The target was an acyltransferase from Corynebacterium, or possibly one domain of it: MSHFVEVKQLKDMSALELHEVYKLRVGIFVNEQNTAYEEVDEIDALETTRHILIWNSPEKKEILGNIRVYEDEVEGKDVMRLGRVCVTEAERGTGLSKEMMQYTINWADETYPDKDLVLDARTPLVGWYEKFGFRQIAPEYPFADITLTPMMKLH

The starting design was a 91-residue minibinder: MRRLRRAFKRFLARVFFRFFADDDDGDEDDYERFERAIESSDDGSIRVPLSLFANRERYRRFVRRLRAFFARYGREDRRQFLRLLRRFLRR

The predicted pose of the binder on its target:
Amino acid sequence: MSHFVEVKQLKDMSALELHEVYKLRVGIFVNEQNTAYEEVDEIDALETTRHILIWNSPEKKEILGNIRVYEDEVEGKDVMRLGRVCVTEAERGTGLSKEMMQYTINWADETYPDKDLVLDARTPLVGWYEKFGFRQIAPEYPFADITLTPMMKLH
Amino acid sequence: MRRLRRAFKRFLARVFFRFFADDDDGDEDDYERFERAIESSDDGSIRVPLSLFANRERYRRFVRRLRAFFARYGREDRRQFLRLLRRFLRR
């Protein structure tokens, strides 16, 4: 079953779209993963932030997945940073996460052709990100009761 | 705005129909759902099938055609087109 993707700034979401996005992210990162950090933060609202949203239908009745992308800087170089990568539990093992990540890479490569992609992976997921060409660029470090591994995909 | 929006929707339908016609593995349900999304969109948002554009070459081809469409519509329609693009691309 195919799904639909769109890219939006926070300010362009309807109240119901925003509800779906935060319900998904809080359900995954707070309720399931019990991560002790600020899930809803100011980055969501930055002018450079784009939310890659996966919907179950063109009418956007149910959100299935999301990635947040924004402009950042690593050691003086402009990059695009990915975060909040998740899909619903029902879509795990269906290939949705792979398609969502590949779309995001395609979008970023075309939209920001001069910028590398970065993310801080939960360390158990490093192998998954490596499949898309991300490589570790710094030692893993503890953060909010989890361990993160900084990774970069060269453009 | 209404004229550019209709022209853009026709462009999208033509481009996506060609993709489905050229893709032997295309899902006919995705095509019908995409057509409904184009016709029902009232906010200028463009929703596209994820599985079609998770393919890098297909995505790049679409972007090239999209940019050519923008160039055709000139400066005076450009502002409205850029507003549509911001929801699909960075701009």

The site spanned the target's N-terminal stretch from Ser2 to Lys8, the loop around Pro58, and a helix bearing Glu99, Tyr103, Asn106, Trp107 and Glu110. The structures and outcomes that follow were computed rather than measured, so take them as likely but unverified.

## Round 1: positions 37 and 90

We begin with binder mutations Ala37→Leu and Arg90→Tyr, which together ranked far below the starting design, our first baseline. Ala37 had rested against target Pro58, while Arg90 had formed a salt bridge with target Glu71 and touched Thr111 and Tyr112. The variant had no reliable pose, and neither mutation could be singled out.

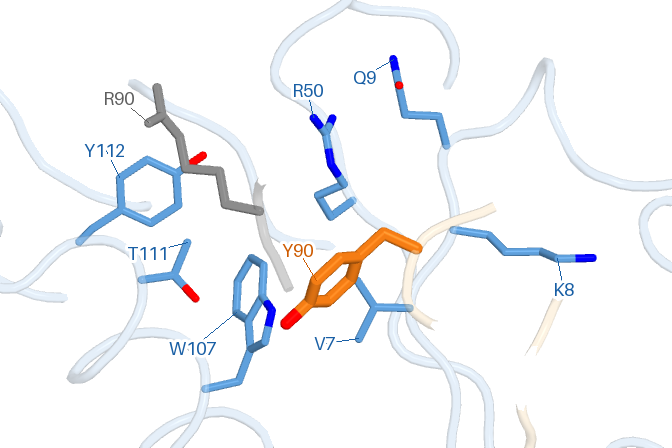
Arg90→Tyr overlaid on the earlier pose near target Arg50, Thr111 and Tyr112, with the old side chain gray, the new one orange and target residues blue. Each close-up shows one of several predicted models, with close polar atoms joined by dashes; only those that persist from model to model count as bonds in the text.

## Round 2: position 32

Glu32→Arg was predicted to be neutral. Neither side chain made lasting contact from this spot on the binder's second helix, which probably explains why reversing the charge mattered little.

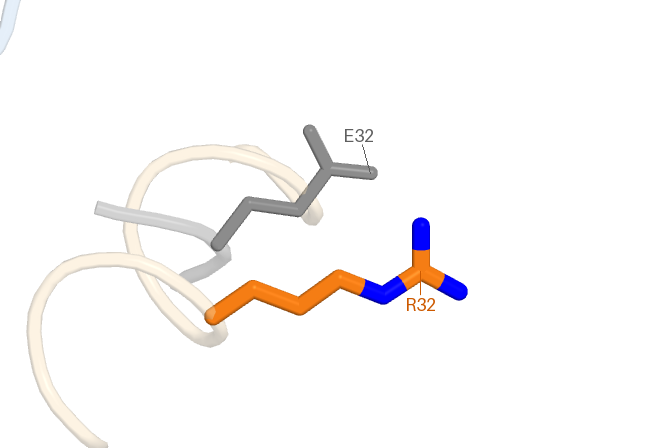
Glu32→Arg, with no target residue near enough to draw.

## Round 3: position 26

Gly26→Tyr left predicted affinity about the same. From a previously unengaged loop position, the tyrosine reached target Ser2 and Phe4 and hydrogen-bonded to the His3 backbone. But the pose shifted, and binder Asp30 and Arg56 lost contacts, perhaps cancelling the benefit.

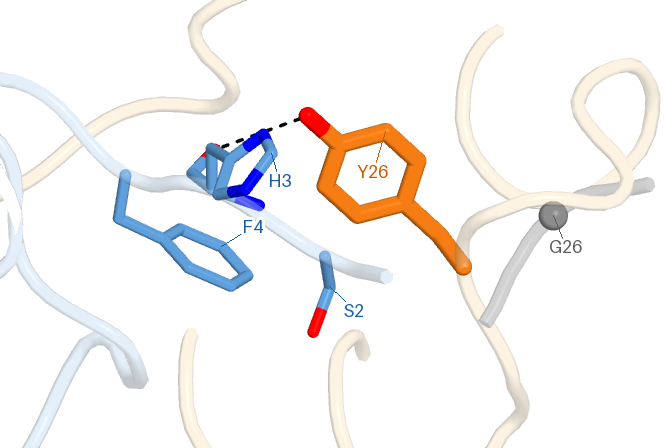
Gly26→Tyr in the new pose, beside target Ser2, His3 and Phe4.

## Round 4: position 55

Asn55→Ser brought a large predicted loss. Asn55 had only grazed target Asn106, so contacts don't explain why the pose became uncertain. It may have helped shape the loop between the binder's third and fourth helices.

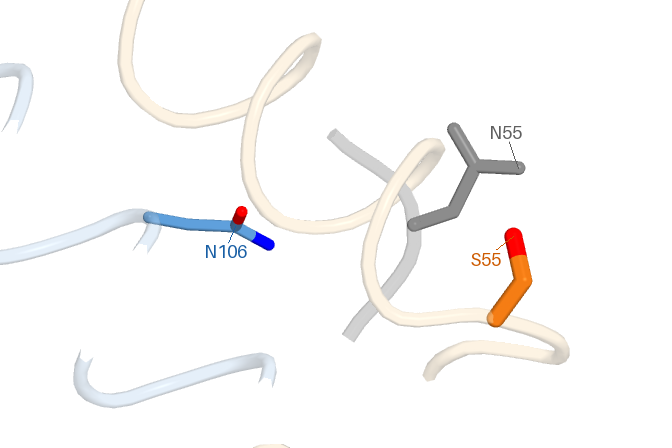
Asn55→Ser overlaid on the earlier pose near target Asn106.

## Round 5: positions 30 and 55

Asp30→Trp with Asn55→Phe ranked much lower. Asp30 had hydrogen-bonded to the backbone of target Ser2, and the variant could not be placed reliably. Given round 4, removing Asn55 may have been enough.

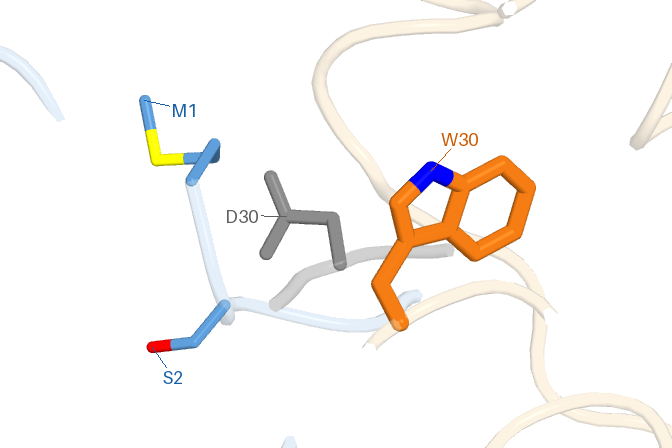
Asp30→Trp beside target Met1 and Ser2.

## Round 6: positions 33 and 37

Arg33→Glu with Ala37→Leu was predicted to weaken binding. Arg33 had lain against target Phe4 and donated hydrogen bonds to the Ser2 and Asn56 backbones, which glutamate cannot do. With the pose uncertain and Leu37 also present, the cause stayed open.

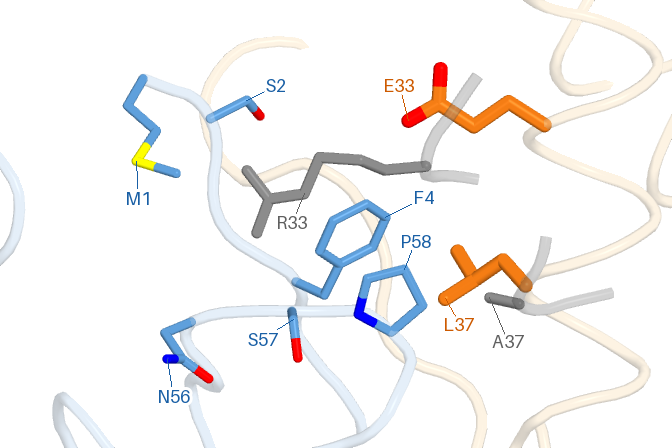
Arg33→Glu and Ala37→Leu overlaid on the earlier pose near target Ser2, Phe4, Asn56 and Pro58.

## Round 7: positions 30 and 56

Asp30→Ile and Arg56→Pro were predicted to be strongly deleterious together, and no dependable pose emerged. Isoleucine could not reproduce Asp30's side-chain hydrogen bonding, while proline might have distorted the start of the fourth helix, where Arg56 had met target Asn106.

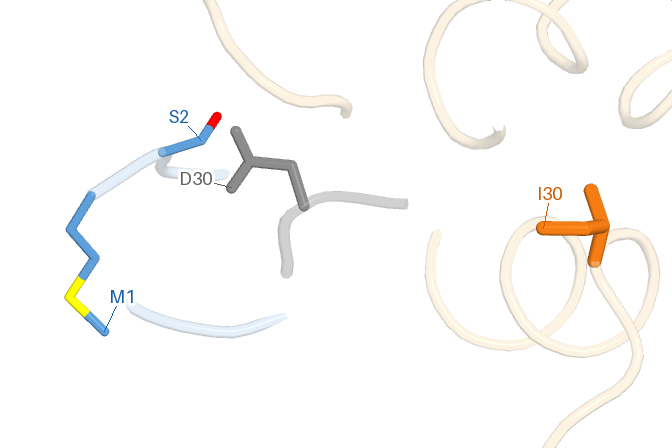
Asp30→Ile overlaid on the earlier pose near target Met1 and Ser2.

## Round 8: positions 45 and 54

With Ser45→Thr and Ala54→Gly, predicted affinity fell sharply. Ser45 had hydrogen-bonded to target Glu6, and Ala54 had sat against Glu99. Glycine may have loosened the third helix, but the unresolved pose left either mutation suspect.

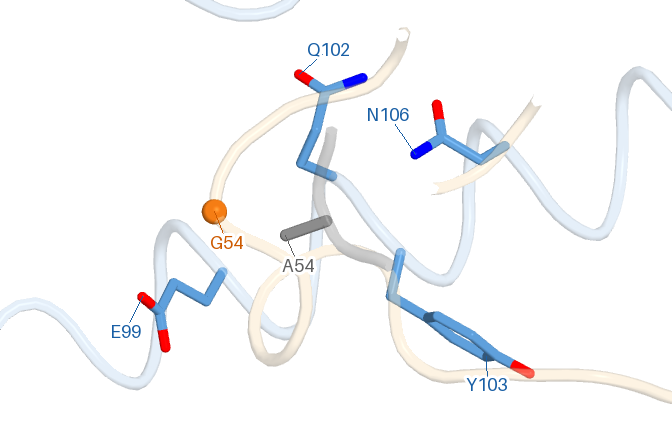
Ala54→Gly overlaid on the earlier pose near target Glu99, Gln102, Tyr103 and Asn106.

## Round 9: positions 59 and 88

Tyr59→Phe with Phe88→Leu ranked far lower. Tyr59 had nestled among target Tyr103, Asn106, Trp107 and Glu110, while Phe88 only brushed Tyr103 and Trp107. The pair removed a hydroxyl and an aromatic ring from around one patch, and no trustworthy pose remained.

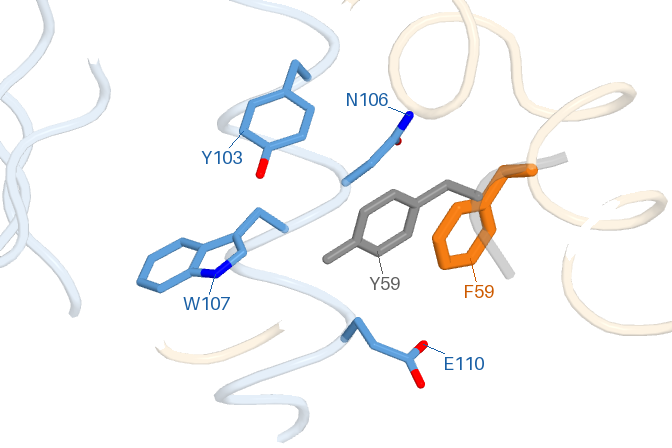
Tyr59→Phe beside target Tyr103, Asn106, Trp107 and Glu110.

## Round 10: positions 50 and 51

Leu50→Val with Ser51→Asp gave a predicted gain and replaced the starting design as the baseline. Valine kept the backbone hydrogen bond to target His3 and the packing against Val5, Ile54 and Glu99, adding contact with His3 while losing Met100 and Tyr103. Asp51 gave up serine's hydrogen bond to target Ser2. Elsewhere, binder Ser40 reached target Pro58 and binder Asp42 paired with Lys8. The binder may have seated better, though neither mutation could claim the credit alone.

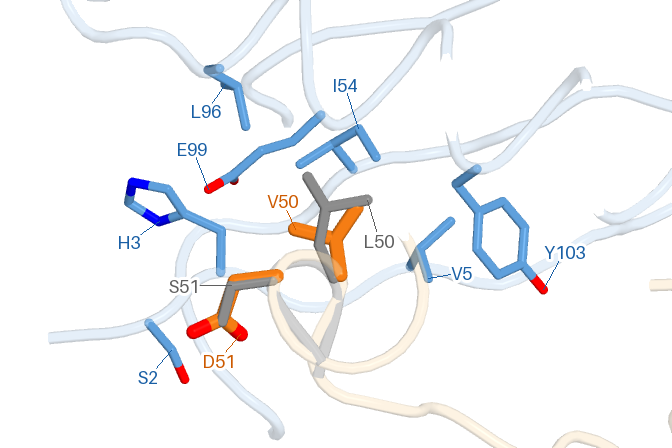
Leu50→Val and Ser51→Asp among target Ser2, His3, Val5, Ile54, Glu99 and Tyr103.

## Round 11: positions 37 and 50

Ala37→Leu with Val50→Thr produced a large predicted loss against the new baseline, and no credible pose. Threonine resembles valine in shape but would bring a hydroxyl near the greasy target residues Val5 and Ile54. Leucine might also have crowded target Phe4, which Ala37 now touched.

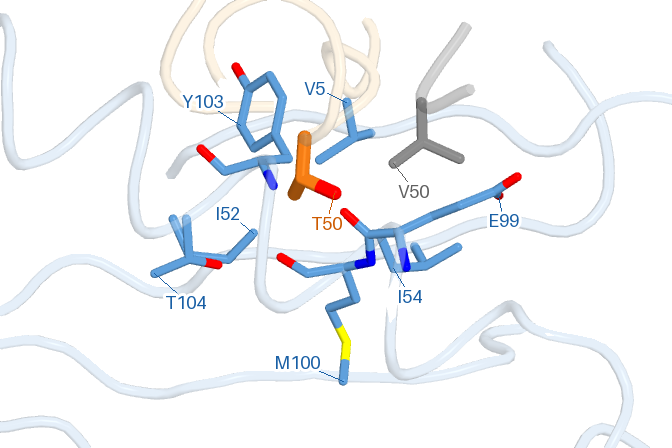
Val50→Thr overlaid on the earlier pose near target Val5, Ile54, Glu99 and Tyr103.

## Round 12: positions 47 and 91

Arg47→Val with Arg91→Phe ranked level with the baseline and was not kept. Valine lost arginine's salt bridge to target Glu6 and hydrogen bond to the Pro58 backbone, but lay against Phe4, Glu6, Pro58 and Lys60. Position 91 made no lasting contact either way. Packing apparently could stand in for polar bonds here.

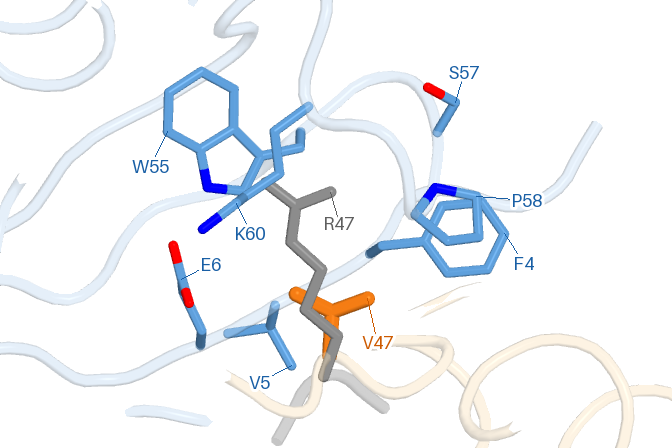
Arg47→Val beside target Phe4, Glu6, Pro58 and Lys60.

## Round 13: position 90

Arg90→Gly was predicted to strengthen binding greatly and became the baseline. By now Arg90 was holding target Arg50 only through its backbone, a bond glycine preserved. Removing a bulky positive side chain near Arg50, or freeing the backbone, may have helped the tail settle. Elsewhere, binder Val50 reached target Tyr103 and binder Asp43 paired with Lys60, while the Asp42 salt bridge to Lys8 disappeared.

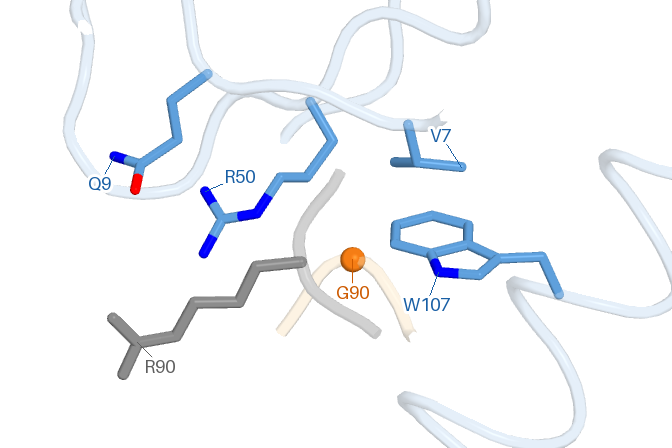
Arg90→Gly near target Val7, Gln9, Arg50 and Trp107.

## Round 14: positions 37 and 60

Ala37→Arg with Arg60→Lys ranked far below that baseline. Position 37 moved from target Phe4 to Pro58 and Glu59. Lys60 on the binder lost arginine's salt bridge to target Glu110, and binder Arg64 lost its bridge there too. Those losses plausibly contributed, although every variant enlarging Ala37 had also ranked lower.

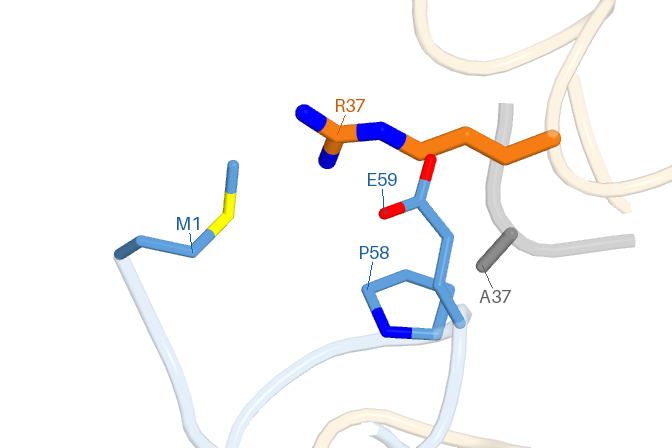
Ala37→Arg in the new pose, near target Met1, Pro58 and Glu59.

## Round 15: positions 50 and 54

Val50→Leu with Ala54→Gly was predicted to be highly deleterious. Leucine touched the same target residues as valine. Glycine lost alanine's packing on target Glu99, though its backbone bonded to Asn106, and the binder's Asp43 and Arg64 salt bridges vanished. As in round 8, glycine was a suspect without being isolated.

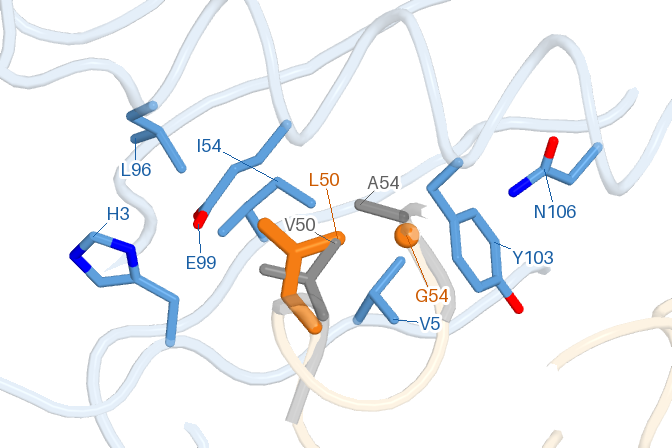
Val50→Leu and Ala54→Gly among target His3, Val5, Ile54, Glu99, Tyr103 and Asn106.

## Round 16: positions 51 and 91

Predicted affinity was much lower with Asp51→Ala and Arg91→Met. Asp51 had only skimmed target Glu99, whereas Arg91 now touched Thr111 and bonded through its backbone to Arg50. These modest contacts don't readily explain why the pose became unreliable.

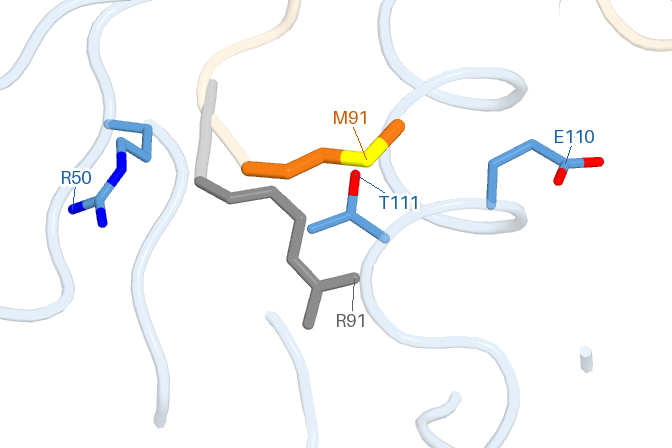
Arg91→Met near target Arg50, Glu110 and Thr111.

## Round 17: position 59

Tyr59→Phe, this time alone, caused a large predicted loss. The ring kept the same target neighbours, while binder Asp43 lost its salt bridge to Lys60 and binder Arg47 left Trp55. The hydroxyl therefore seemed important, perhaps because it suited the polar surroundings of Asn106 and Glu110, although no hydrogen bond from it was identified.

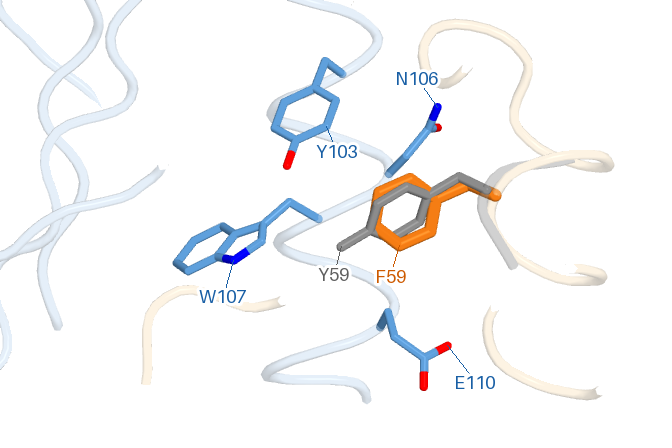
Tyr59→Phe among target Tyr103, Asn106, Trp107 and Glu110.

## What this target wants

The best design came from round 13 and carried Leu50→Val, Ser51→Asp and Arg90→Gly. It ranked far above the start, with a confidently predicted interface.

Its sequence was: MRRLRRAFKRFLARVFFRFFADDDDGDEDDYERFERAIESSDDGSIRVPVDLFANRERYRRFVRRLRAFFARYGREDRRQFLRLLRRFLGR

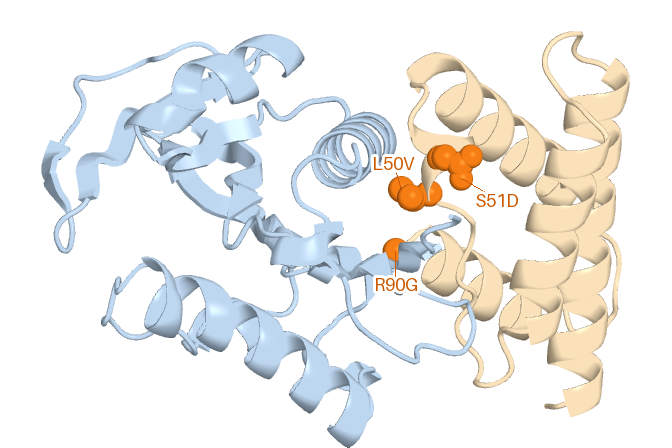
The final complex, with the target pale blue, the binder pale orange and the side chains changed from the start shown as orange spheres.

The predictions favored a core in which the backbones of binder Val48 and Val50 paired with target Val5 and His3. Position 50 suited a compact hydrophobic side chain, with valine and Asp51 best kept as a pair. Against the target helix, the favored arrangement had Phe53 on Tyr103, Ala54 on Glu99, tyrosine specifically at 59, and arginines at 56, 60 and 64 facing Asp109 and Glu110. At the tail, glycine was preferred at 90, leaving the backbone to engage target Arg50.

Positions 26, 32 and 47 looked more tolerant. The clearest things to avoid were replacing Asn55 and removing the Tyr59 hydroxyl. On weaker evidence, from paired mutations only, the predictions also disfavored bulk at 37, a polar residue at 50, glycine at 54, proline at 56 and lysine at 60.